# Reshaping a nanobody against a Bacillus oxidoreductase

The surface this nanobody covers has two parts: the face of a helix with its adjoining loop, and a strand rich in hydrophobic side chains. It belongs to an SDR family NAD(P)-dependent oxidoreductase from Bacillus, and the sequence here may be only part of that protein. All structures and outcomes below are computed predictions, not measurements.

Target: MMNFQHKTVIITGAANGIGEAIACGYAKEGARVVLADIDEEKGKRLEEQLRKESYEVYFIKTDVKQEKDIQRLMSFAAEHCKTIDIFIWQ

Starting nanobody: EVQLVESGGGLVQPGGSLTLSCAASGSISSFNFMAWYRQAPGKKRELVAGIFSNGIAFYMDSVKGRFTISRDNAKNSVYLQMNSLRAEDTAVYYCTASENPHIIIVEDRYWGQGTLVTVSS

Here is the predicted structure of the unmutated complex.
């Protein structure tokens, strides 16, 4: 879907399962993707894989139960991606 | 169909405070995400602050520490407390909401007429 070029998508639970599939799907459609997950090892590995395919992807370790983690996630997305358009929330 | 009606805007001096309110026609307890946006003259709309159904809130860096978003399910309302206002906060403020439990934020889903905040000496 070419409509996601210039869109920023934040995906929680992005390192595993359905979240990973959604992240890959949006990245292939031209979105900037922010991967948010508590699993840093898997998250960074996914970030590296997607960047090797020249997708614009960022990982940030996030516990969605912690307000300070959500604040840091949103500040990160705004700084690096300029816009925040879609949140995929678990 | 959801209707959101903003109120509480006005003219204030720099350093002043205002509380914006957003009344919903449906129960806000069914919304997974609610937010305030603003649009200054000649600029695009920008996200200001958001709040999730579990009460977790976040703020853009330009307003962090000065603004507080809250929701009150009993009053079916969301609020934006704005303190230490600056000239650059002058804008029309809009509230938004999302019902979707998995795809929470769509930038321009519901826009009322907004409420004008003018910060001027």

Numbering is sequential along each chain, rather than by an antibody scheme. At the start, the binder's CDR2 loop and nearby framework cover the target from K65 to S75. Its CDR3 loop runs alongside the strand, pairing backbones with target F87 and W89. Each round mutates the current lead, the best design so far.

## Round 1: F52L and H102Y

Binder F52, in CDR2, rests against target F87 and W89, while H102, in CDR3, pairs backbones with W89. What is the verdict on leucine and tyrosine here?

Result: Unfavourable; predicted binding goes down, and the starting design stays. No reliable pose emerges, so the contacts cannot tell us which mutation is responsible.

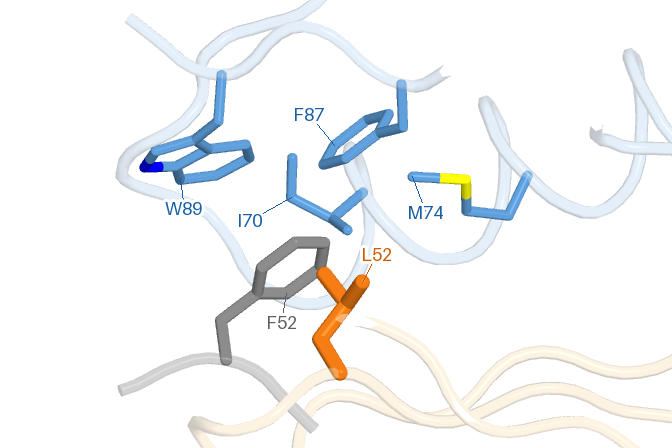
F52L near target I70, M74, F87 and W89, with the old side chain gray, the new one orange and target residues blue. Only one of the repeated predictions is pictured each time, with dashes for its possible hydrogen bonds; the description keeps to bonds found in a majority of the models.

## Round 2: I56V, I103L and V106T

Binder I56, in CDR2, touches target K65, E67 and I70. In CDR3, I103 meets target I88 and V106 grazes D85. How does this variant compare with the current lead?

Result: Its predicted affinity falls short, and its placement is uncertain. Modest changes in shape and polarity may add up, though none is isolated here.

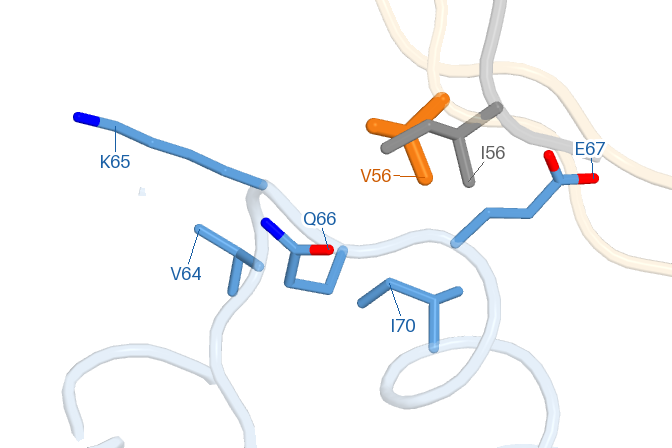
I56V beside target V64, K65, Q66, E67 and I70.

## Round 3: I56E

Binder I56 lies against both a positive and a negative target residue, K65 and E67. Were it glutamate, how would the binder fare?

Result: Likely far worse, with no dependable pose predicted. Repulsion between the new acid and target E67 is a plausible cause.

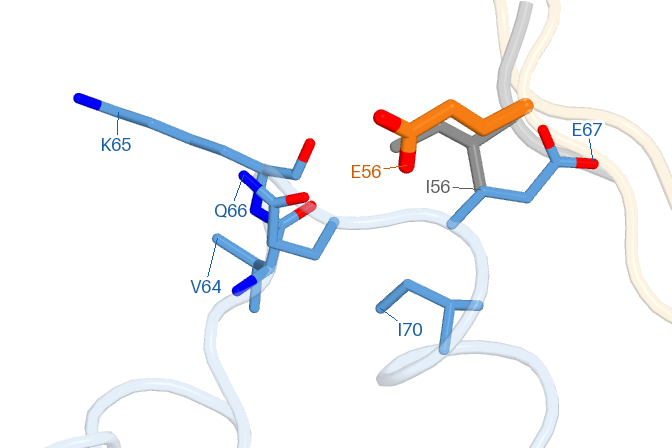
I56E laid onto the earlier pose, near target K65, E67 and I70.

## Round 4: F33M, F52L and S98D

Binder F33, in CDR1, only brushes target F87, whereas F52 contacts F87 and W89. S98, in CDR3, has no lasting contact. Would this variant be a stronger or weaker candidate?

Result: Stronger, the prediction suggests, and it becomes the current lead. M33 reaches target F87 and W89, L52 keeps W89, and D98 still has no steady partner. Binder H102 adds a hydrogen bond to the W89 backbone, and V106 settles against F87. Flexible methionine may fit these rings better than rigid phenylalanine, but this round cannot divide the credit.

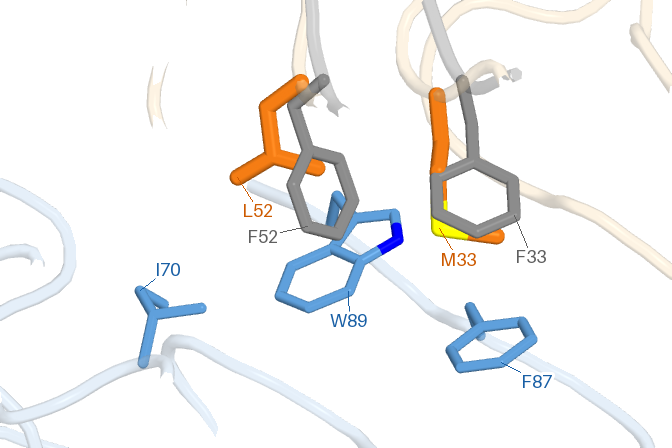
F52L and F33M with target I70, F87 and W89.

## Round 5: L52Y, I103Y and I104Y

Binder L52 touches target W89, and I103 touches I88. I104, also in CDR3, pairs backbones with target F87 and leans on F87 and W89. What is the verdict on tyrosine at all three?

Result: Very unfavourable; predicted binding drops sharply, and no convincing pose remains. The larger rings may crowd the strand and disturb its backbone pairing.

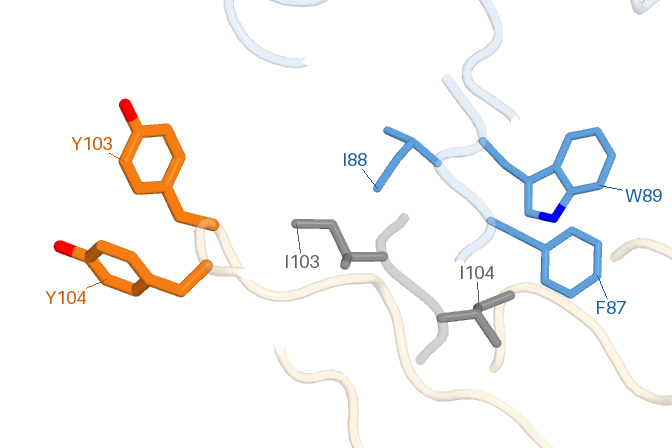
I104Y and I103Y laid onto the earlier pose, beside target F87, I88 and W89.

## Round 6: M33F

Binder M33 lies against target F87 and W89. How does restoring phenylalanine alone compare with the current lead?

Result: It falls short in predicted affinity, so M33 stays. F33 makes no steady contact, and binder I104 loses its hold on target W89. This isolates a benefit from methionine, probably its ability to bend around the rings.

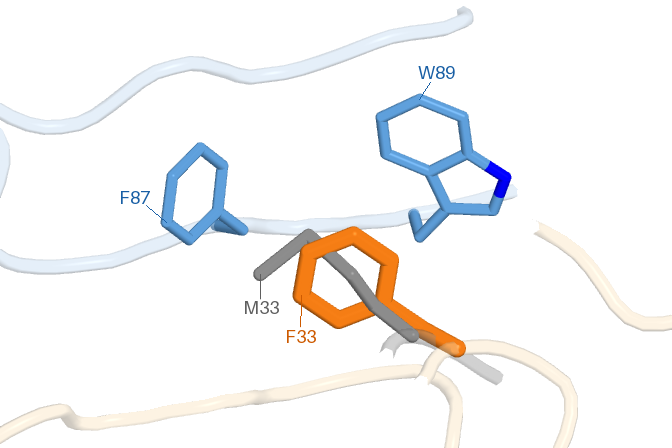
M33F next to target F87 and W89.

## Round 7: Y59S and V106Y

The backbone of binder Y59, in CDR2, hydrogen-bonds to target Q71. V106 now pairs backbones with target D85 and touches D85 and F87. How would the binder fare with serine and tyrosine here?

Result: Likely much worse, and the prediction cannot place it reliably. Tyrosine may be too bulky at 106, or losing the ring at 59 may unsettle CDR2.

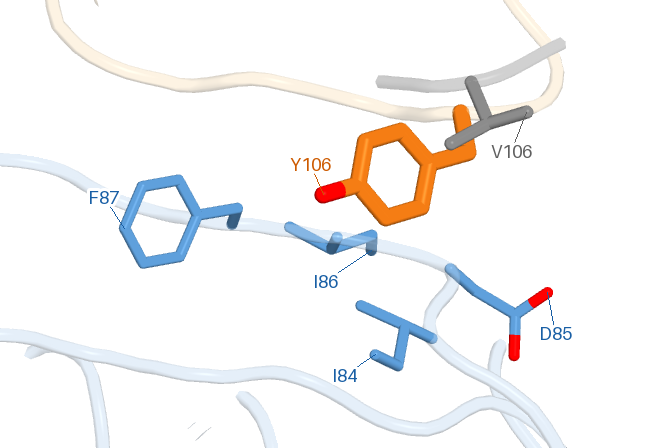
V106Y beside target I84, D85, I86 and F87.

## Round 8: V106G

Glycine removes the binder side chain that meets target D85 and F87. Would that make a stronger or weaker candidate?

Result: Neither; predicted binding seems about equivalent, and the current lead keeps valine. G106 has no lasting contact, and the binder shifts. Its framework Y37 now touches target T83 and bonds to the I84 backbone, while its L47 meets A78.

Meanwhile, binder I56, F58 and Y59 lose their respective contacts with target K65, I70 and Q71. The gains may simply offset the losses.

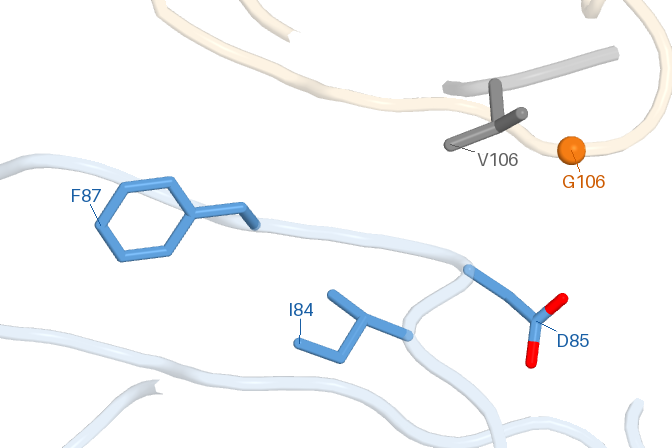
V106G with target I84, D85 and F87.

## Round 9: R109L

Binder R109, in CDR3, has no consistent contact with the target. What is the verdict on trading its positive charge for leucine?

Result: Very favourable; predicted binding rises greatly, making this the current lead. L109 has no steady contact either, so the contacts do not explain the gain. An indirect effect on CDR3 shape is possible.

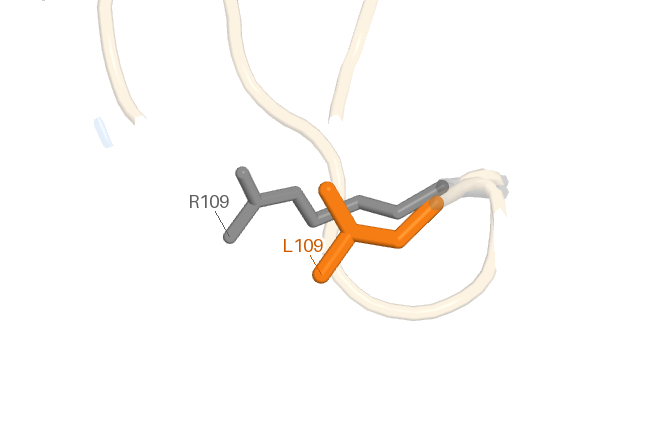
R109L, with no target residue close enough to be drawn.

## Round 10: F58I

In the current lead, the CDR2 residue F58 sits against target I70, M74 and W89. How does isoleucine compare?

Result: It falls far short in predicted affinity, without a trustworthy pose. Hydrophobicity alone appears insufficient: a broad ring may fill the space between helix and strand better than a short, branched chain.

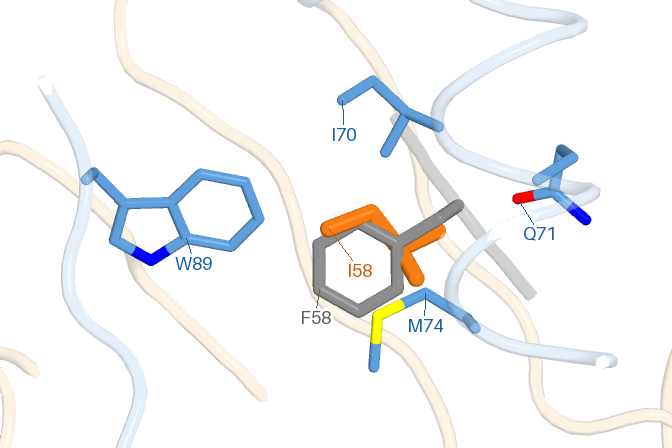
F58I among target I70, Q71, M74 and W89.

## Round 11: M33F

Binder M33 still contacts target F87 and W89. Were phenylalanine to return, now alongside L109, how would the binder fare?

Result: Likely worse, according to the prediction. F33 again fails to keep contact, suggesting that the preference for methionine holds with either residue at 109.

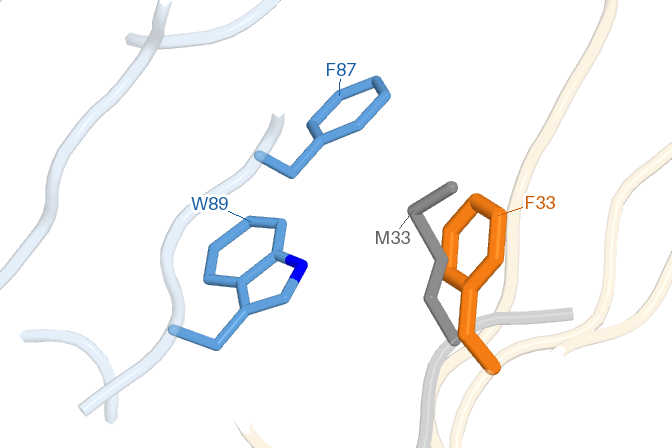
M33F beside target F87 and W89.

## Round 12: A57V, F58L and H102F

Binder A57, in CDR2, skims target E67, and F58 contacts I70, M74 and W89. H102 bonds to the target W89 backbone through both its backbone and side chain. Is this variant a stronger or weaker candidate?

Result: Much weaker, it seems, with no settled pose predicted. Losing the ring at 58 would fit round 10, but phenylalanine at 102 also cannot make histidine's side-chain hydrogen bond.

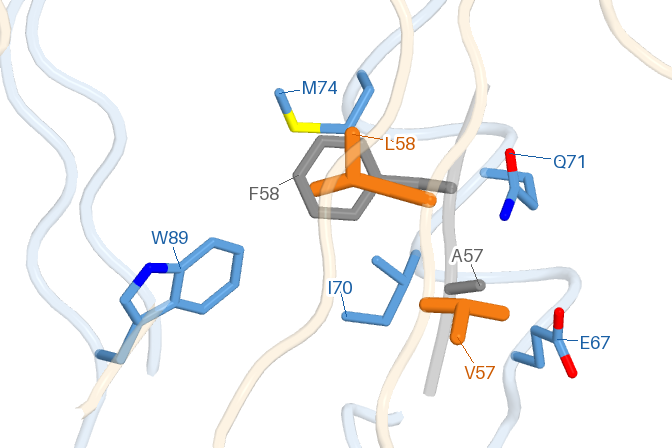
F58L and A57V near target E67, I70, Q71, M74 and W89.

## Round 13: F58I, Y59N and V106I

Binder F58 rests on target I70, M74 and W89, the Y59 backbone bonds to Q71, and V106 lies along D85 and F87. What verdict does this combination earn?

Result: Strongly unfavourable; predicted binding falls steeply and the pose is unresolved. F58I was very costly alone and may be explanation enough, so we learn little about the other two.

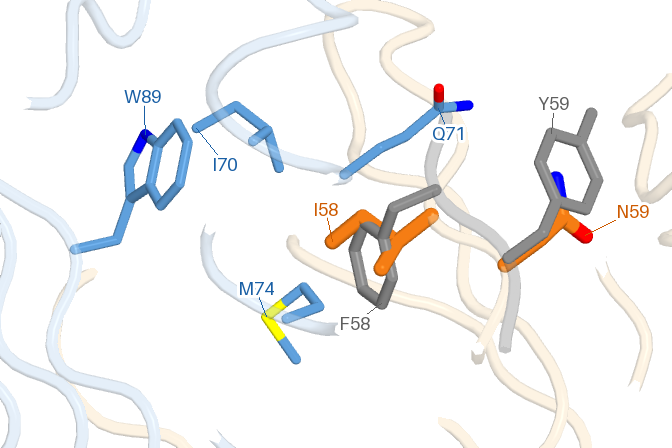
F58I and Y59N with target I70, Q71, M74 and W89.

## Round 14: F58K

Lysine puts a flexible, charged chain where binder F58 meets target I70, M74 and W89. How does it compare with the current lead?

Result: Its predicted affinity is far lower. The binder adopts a different pose, with K58 against target F87 and W89 and bonded to the I88 backbone. The original hydrophobic site probably accommodates a charge poorly.

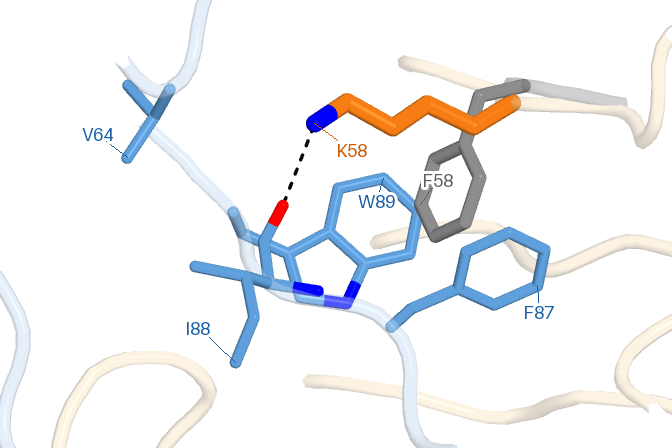
F58K with the old binder laid onto the new pose, near target V64, F87, I88 and W89.

## Round 15: I56Q and A57H

Binder I56 touches target K65, E67 and I70, while A57 only just reaches E67. How would the binder fare with glutamine and histidine?

Result: Likely better; predicted binding improves, and this becomes the current lead. Q56 hydrogen-bonds to the backbones of target K65 and E67. H57 bonds to E67 through backbone and side chain, and both new residues rest against it. Binder N32, in CDR1, gains a bond to the target W89 backbone as H102 loses its bonds there.

This polar edge seems to suit hydrogen-bond donors, which glutamine offers without glutamate's negative charge. Neither mutation can take the credit alone.

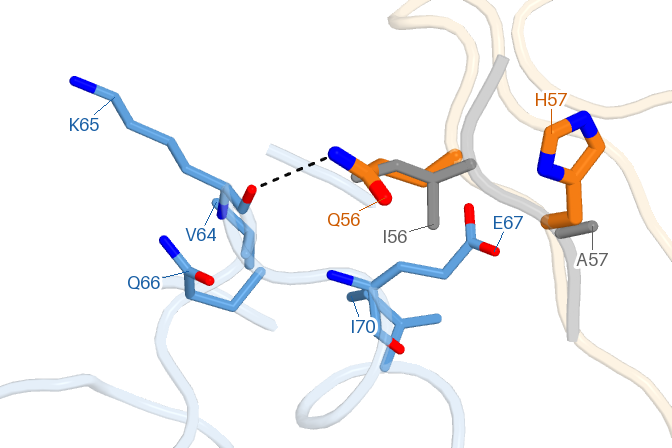
I56Q and A57H beside target V64, K65, Q66, E67 and I70.

## Round 16: L52F and V106R

Binder L52 touches target W89, while V106 pairs backbones with D85 and contacts D85 and F87. Would phenylalanine and arginine make a stronger or weaker candidate?

Result: Far weaker in the prediction, so the current lead stands. F52 reaches target F87 and W89, and R106 keeps D85 but loses F87. Binder H102 regains its bonds to W89 as N32 lets go, and M33 loses both target rings. F52 may crowd out methionine, though arginine could also contribute.

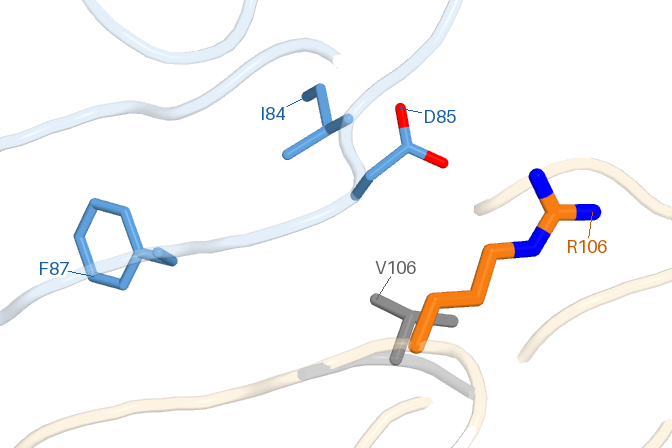
V106R near target I84, D85 and F87.

## What this target wants from a binder

The best design comes from round 15 and is predicted to bind far better than the start. It carries F33M, F52L, I56Q, A57H, S98D and R109L.

Final nanobody: EVQLVESGGGLVQPGGSLTLSCAASGSISSFNMMAWYRQAPGKKRELVAGILSNGQHFYMDSVKGRFTISRDNAKNSVYLQMNSLRAEDTAVYYCTADENPHIIIVEDLYWGQGTLVTVSS

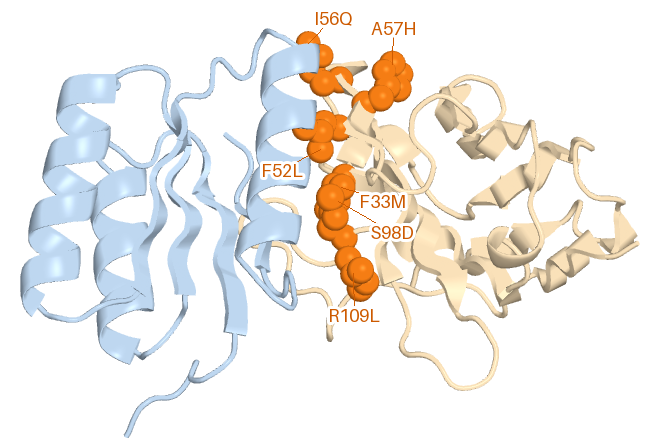
The final complex, with the target pale blue, the binder pale orange and side chains that differ from the start as orange spheres.

The predictions favour non-aromatic, hydrophobic side chains around target F87 and W89. Binder M33 has the clearest support, accompanied by L52 and I104. Along the strand, binder I104 and V106 pair backbones with the target, N32 bonds to W89, and E107 forms a salt bridge with nearby K7.

Against target I70 and M74, they favour phenylalanine at binder position 58, with Y59, M60, D61 and K64 also holding the helix. Near target E67, they favour the hydrogen-bonding pair Q56 and H57. Leucine is preferred to arginine at binder position 109, for reasons the contacts leave open.

They argue against an acid at binder position 56, phenylalanine at 33 and giving up the ring at 58. Bulkier residues at 52, 103, 104 and 106 also look risky, although those appear only in combination with other mutations.